Reading an Antibody's Hold on a Bacterial Immunity Protein

The surface in question is a mixed one: helices studded with acidic side chains, an arginine and a tryptophan set among greasier neighbors, and a proline-rich loop running alongside. It belongs to a contact-dependent growth inhibition system immunity protein from unclassified Jatrophihabitans. Proteins of this kind protect bacteria from toxins delivered by neighboring cells. The binder is an antibody Fv, a heavy-chain and a light-chain variable domain. Everything here about structure and binding is an estimate from computer models, and none of it has been tested at the bench.

Target sequence: MKDFKALENLLAGYLHEDWRDEYESAWSAIRDFALSEPTHAPALGAEVHDLLERFSDEDDAVVAQFLTSDLGLGYAAEADGWGSYREWLLAVADQVDELLRGQPPEPPDRPRSGSAQV

Starting binder: VH: EVQLVQSGPEVKKPGASIKVSCRASGYTFKRDYITWVRQAPGQGLEWMGWILLESGNTNSAQKFQGRVTMTTDTSTSTAYMEVRSLRSDDTAVYYCARSRRVMIEPKGMEYWGQGTLVTVSS VL: DIVMTQSPLSLPVTLGQPASISCRSSRGLYDFAGITGLNWFQQRPGQSPRRLIHNASKRDSGVPDRFSGSGSRTDFTLKISRVEAEDVGVYYCMQDFQPSITFGQGTKVEIK

Residues are numbered sequentially along each chain, not by an antibody scheme. In the starting model, heavy-chain Arg31 (first CDR loop) formed salt bridges with target Glu22 and Asp32, while Trp50 and Asn57 (second loop) met Ser36, Pro38 and Glu37. On the light chain, Phe32 and its neighbors in the first loop lay over target Trp27 and Arg31, and the third loop reached Leu35, Leu99 and Leu100. Each step below was compared with the baseline, the best design up to that point.

The first step paired heavy-chain R101Y with light-chain F32V. Carrying both, the binder was predicted to bind far worse than the baseline, which stayed as it was. Arg101, in the third heavy-chain loop, had formed a salt bridge with target Asp32. Phe32 had packed against Trp27, Ile30, Arg31, Gln95 and Leu99. The variant could not be placed reliably, so its new contacts are unknown. Valine is smaller than phenylalanine and has no ring, so it probably covered less of that patch, though the pair cannot be separated.

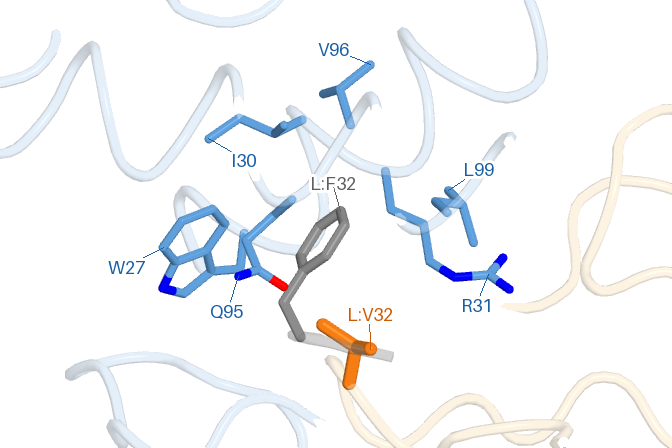
Light-chain F32V, laid onto the earlier design's pose, with the old side chain in gray, the new one in orange and target residues Trp27, Ile30, Arg31, Gln95, Val96 and Leu99 in blue. These views use one predicted model apiece and draw its polar contacts as dashes; the text follows the consensus of the predictions, so the two can differ.

The second step was a variant with light-chain G34A and P99V, and the computed verdict was strongly destabilizing for binding. The baseline was kept. Gly34, in the first loop, had no steady contact with the target, whereas Pro99, in the third, packed on Leu35 and Leu100. No dependable pose came out for the variant. Valine is also hydrophobic but lacks proline's rigid ring, so a change in loop shape is one possible reason.

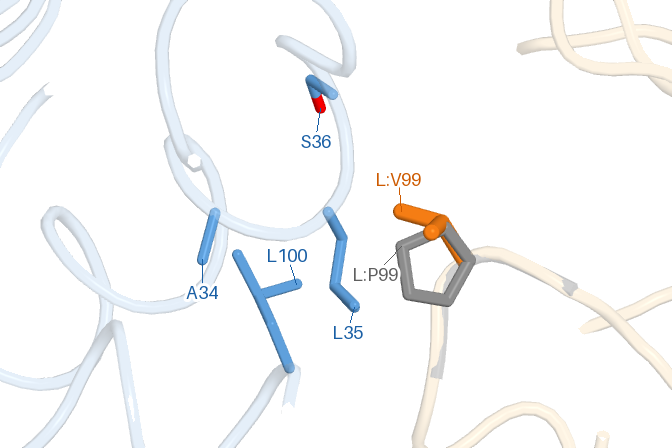
Light-chain P99V, laid onto the earlier design's pose, beside target residues Ala34, Leu35, Ser36 and Leu100.

Next came light-chain G34Q with D96L, which left a binder predicted to be weaker, so the baseline did not move. Gly34 had made no lasting contact, and Asp96, in the third loop, only grazed target Leu35. With so little contact to lose, and no trustworthy pose for the variant, the contacts do not explain the drop.

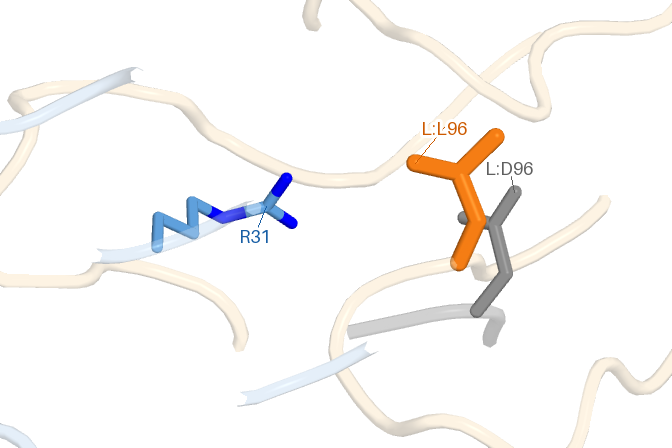
Light-chain D96L, shown with target residue Arg31.

Step four returned to two earlier positions with heavy-chain R101A and light-chain F32L. With these, the binder was expected to bind worse than the baseline, which again stood. The salt bridge from Arg101 to Asp32 and the broad packing of Phe32 were both at stake, and the model offered no clear view of what replaced them. Leucine is greasy but not aromatic, so it may not have filled the space of the flat ring. Alanine's part in the result remains open.

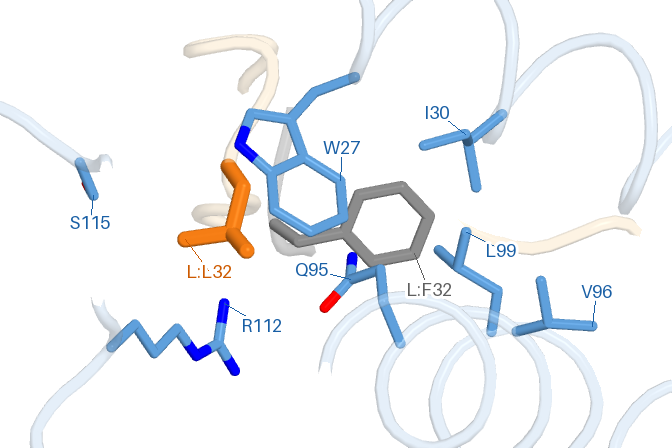
Light-chain F32L, near target residues Trp27, Ile30, Gln95, Val96, Leu99, Arg112 and Ser115.

Step five made three substitutions: heavy-chain I104V and light-chain Y30M and I35M. This variant was modeled as strongly destabilizing for binding, and the baseline was retained. Ile104, in the third heavy-chain loop, had packed on target Glu24. In the first light-chain loop, Tyr30 had packed on Pro107 and Ile35 on Arg31. The new pose was too uncertain to read. Losing tyrosine's ring beside a proline may have hurt, but three changes at once leave the cause unsettled.

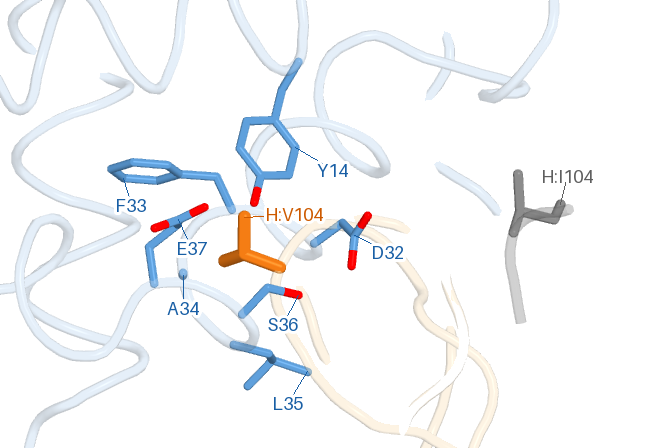
Heavy-chain I104V, laid onto the earlier design's pose, with target residues Tyr14, Asp32, Phe33, Ala34, Leu35, Ser36 and Glu37.

Step six combined heavy-chain I104K with light-chain S100T. The result was a binder predicted to be stronger, and both substitutions were carried into the new baseline. Lys104 still packed on Glu24, as isoleucine had, but it brought a positive charge to an acidic residue, which is the likeliest reason for the gain. Position 100, in the third light-chain loop, had no steady target contact before or after. Light-chain Arg27 also gained packing on Gly102.

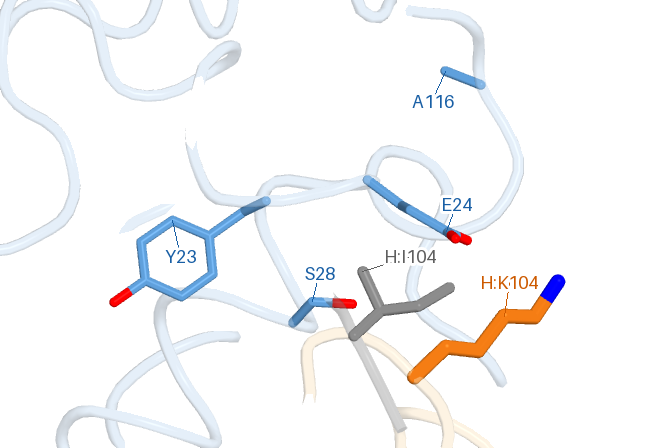
Heavy-chain I104K, near target residues Tyr23, Glu24, Ser28 and Ala116.

Step seven changed heavy-chain Y33H and R101K. The binder with this pair was predicted to bind better than the baseline, and the pair was kept. In the first loop, Tyr33 had hydrogen-bonded to target Ser36, while His33 packed on it. Arg101 had held Asp32 by a salt bridge, while Lys101 came only marginally close. Heavy-chain Arg31 gained a hydrogen bond to Tyr23, but light-chain Arg27 lost one to the backbone of Leu99. On balance, the contacts do not account for the improvement.

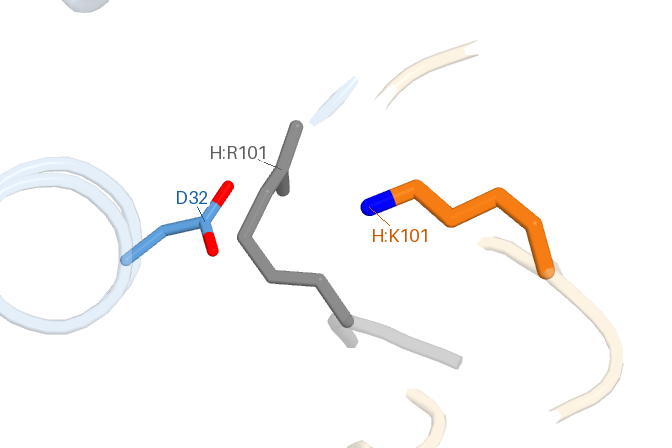
Heavy-chain R101K, with the old binder laid onto the new pose, beside target residue Asp32.

Step eight tested heavy-chain R31Y together with light-chain T100P, a variant computed to be strongly destabilizing for binding. The baseline was unchanged. Arg31 had hydrogen-bonded to the backbone of Gly13 and to Tyr23, packed on Tyr14 and formed a salt bridge with Glu22. Thr100 had no steady contact. The variant's arrangement could not be resolved, but tyrosine has no positive charge to offer Glu22, a probable contributor to the loss.

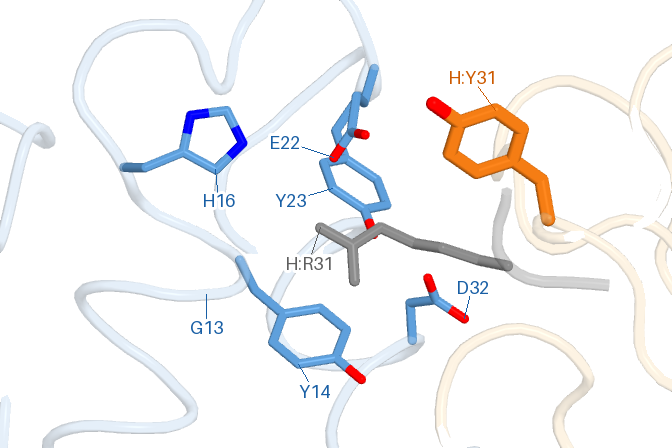
Heavy-chain R31Y, laid onto the earlier design's pose, with target residues Gly13, Tyr14, His16, Glu22, Tyr23 and Asp32.

Step nine placed heavy-chain N57Q alongside light-chain Q98E, leaving a binder predicted to be much weaker, so neither was adopted. Asn57 had hydrogen-bonded to Glu37 and to the backbone of Ser36. Gln98 had done the same with the backbones of Leu99 and Arg101. No reliable pose showed what followed. Glutamine is longer than asparagine, and glutamate trades a neutral amide for a negative charge, so either swap could have disturbed these bonds.

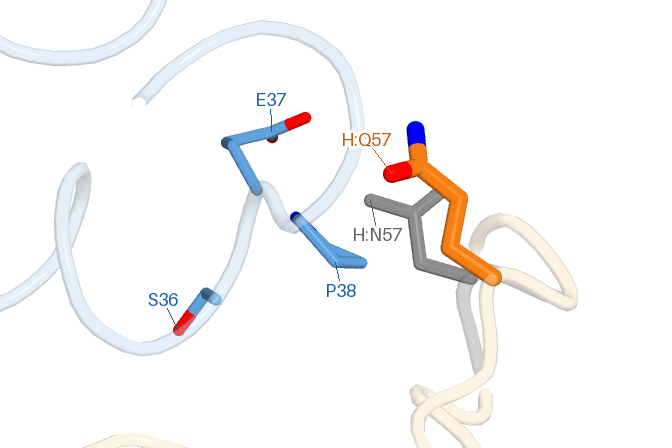
Heavy-chain N57Q, laid onto the earlier design's pose, near target residues Ser36, Glu37 and Pro38.

Step ten altered the first light-chain loop with R27V and F32S. So changed, the binder was predicted to bind far worse than the baseline, which remained in place. Arg27 had formed a salt bridge with Glu98 and hydrogen bonds to the backbones of Glu98 and Arg101. Phe32 had covered Trp27, Arg31, Gln95 and Leu99. The replacement contacts could not be determined. Valine cannot supply the lost charge and serine is small and polar, so both swaps plausibly cost something.

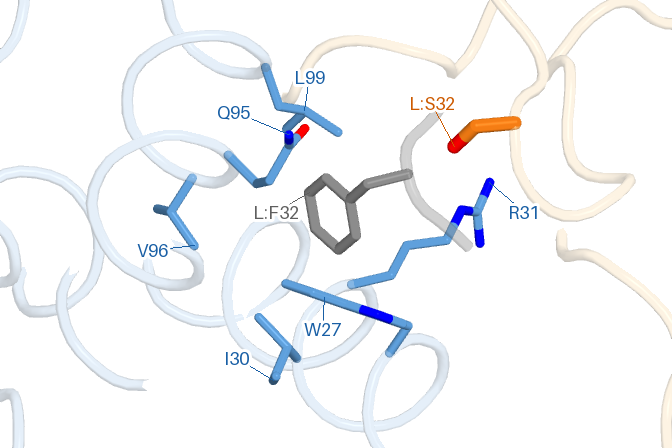
Light-chain F32S, laid onto the earlier design's pose, with target residues Trp27, Ile30, Arg31, Gln95, Val96 and Leu99.

Step eleven introduced heavy-chain F29Y and T58Q, a variant judged by the model to be stabilizing for binding. Both joined the baseline. Position 29, in the first loop, had no steady target contact with either residue, and position 58, in the second, stayed at the fringe of Pro38. The one recorded gain was Arg31 packing on Tyr23. That is too little to explain the result.

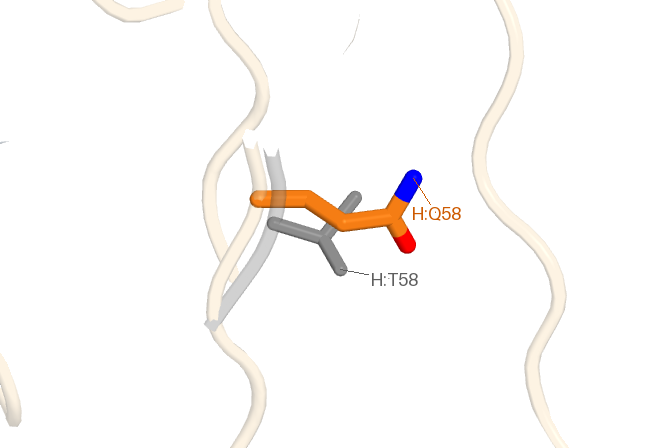
Heavy-chain T58Q, with no target residue close enough to be drawn.

Step twelve swapped heavy-chain W50Y and K107F, which left a binder predicted to be much weaker, and the baseline held. Trp50 had packed on Ser36 and Pro38, while Tyr50 hydrogen-bonded to the backbone of Leu35. Lys107, in the third loop, had formed a salt bridge with Asp32, while Phe107 packed on Leu35. The whole pose shifted. Light-chain Asp31 gained a salt bridge with target Arg31, yet this evidently did not compensate. Loss of the charge pairing with Asp32 is one likely cost.

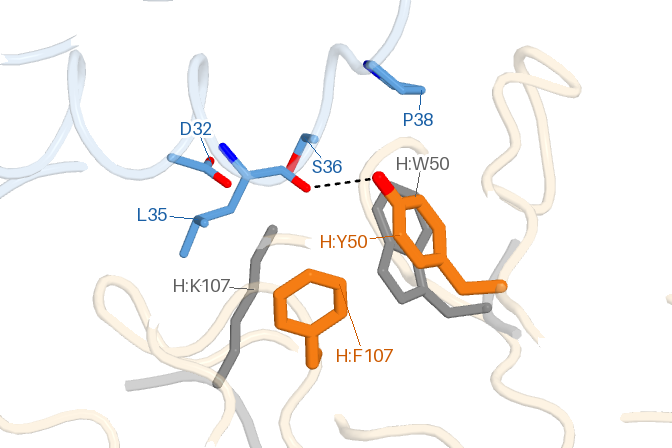
Heavy-chain W50Y and K107F, with target residues Asp32, Leu35, Ser36 and Pro38.

Step thirteen brought heavy-chain K101R and M103G together with light-chain I101H. With all three, the binder was expected to bind better than the baseline, and they were carried forward, restoring the original arginine at heavy-chain 101. Arg101 came marginally close to Glu22, Tyr23 and Asp32, where Lys101 had made no steady contact. Met103 had packed on Asp21 and Glu22, while Gly103 only skirted Glu22. Light-chain position 101 touched nothing steadily either way. The pose shifted, and light-chain Asp31 gained its salt bridge with target Arg31, a plausible source of the benefit.

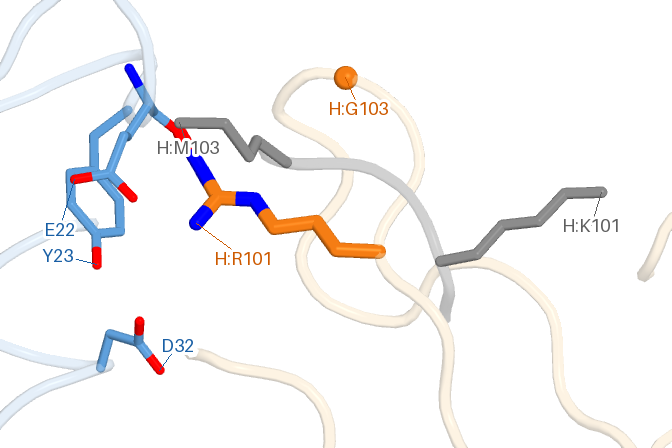
Heavy-chain K101R and M103G, with the old binder laid onto the new pose, near target residues Glu22, Tyr23 and Asp32.

Step fourteen tried light-chain F32W with D96E, a variant predicted to be strongly destabilizing for binding, and the baseline was left alone. Trp32 still packed on Trp27, Arg31 and Gln95 and added Pro108, but it lost Ile30 and Leu99. Glu96, like Asp96, stayed at the margin. The pose shifted, costing Arg27 and Gln98 a backbone hydrogen bond each and Pro99 its packing on Leu100. Tryptophan's extra bulk may have been too much for the site.

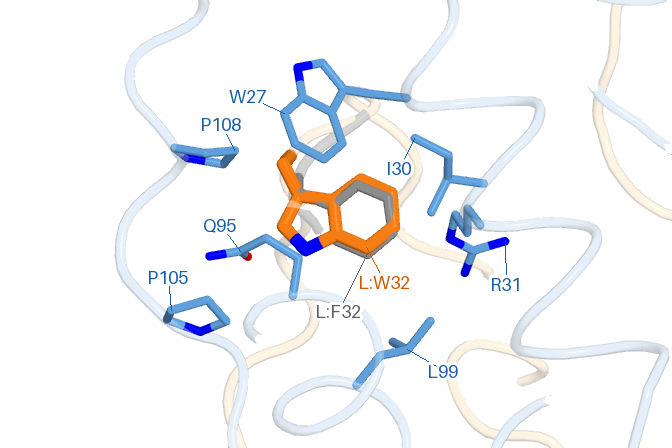
Light-chain F32W, near target residues Trp27, Ile30, Arg31, Gln95, Leu99, Pro105 and Pro108.

The best design was therefore the one from step thirteen, predicted to bind far better than the starting binder.

Best design: VH: EVQLVQSGPEVKKPGASIKVSCRASGYTYKRDHITWVRQAPGQGLEWMGWILLESGNQNSAQKFQGRVTMTTDTSTSTAYMEVRSLRSDDTAVYYCARSRRVGKEPKGMEYWGQGTLVTVSS VL: DIVMTQSPLSLPVTLGQPASISCRSSRGLYDFAGITGLNWFQQRPGQSPRRLIHNASKRDSGVPDRFSGSGSRTDFTLKISRVEAEDVGVYYCMQDFQPTHTFGQGTKVEIK

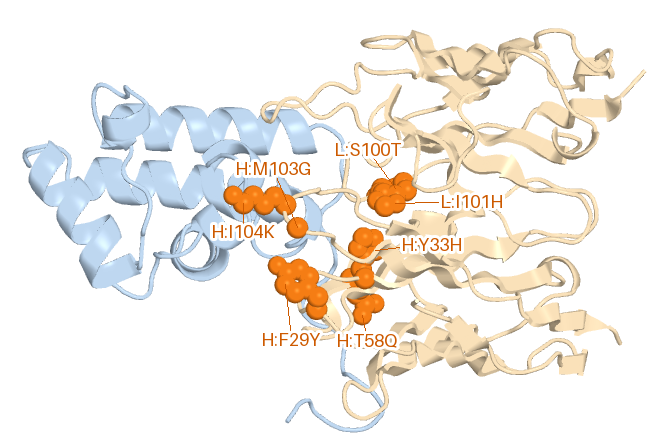
The whole complex, with the target in pale blue, the binder in pale orange and the side chains that differ from the start as orange spheres.

What does this target want from a binder? The predictions favor positive charge on the heavy chain, facing the acidic stretch around Glu22, Glu24 and Asp32. Arg31 and Lys104 supply it in the best model, and the losing swap at position 107 removed a lysine. At position 101, arginine and lysine both appeared in improved designs, while tyrosine and alanine appeared only in losing ones, always alongside a change at light-chain Phe32.

On the light chain, Phe32 is the most tested position. Valine, leucine, serine and tryptophan all came out worse, each with a partner substitution, which favors an aromatic ring of just that size. Arg27 suits Glu98 and the nearby backbone, and Asp31 pairs with target Arg31, though it was never varied. Pro99 appears worth keeping for its packing on Leu35 and Leu100, as do the amides of light-chain Gln98 and heavy-chain Asn57, and Trp50 against Ser36 and Pro38. These last lessons rest on combined changes, so they are leads rather than proofs.

The predictions advise against trimming or enlarging Phe32, removing positive charge near the acidic stretch, and assuming that residues with little contact are free to change: both pairs that altered light-chain Gly34 were predicted to lose.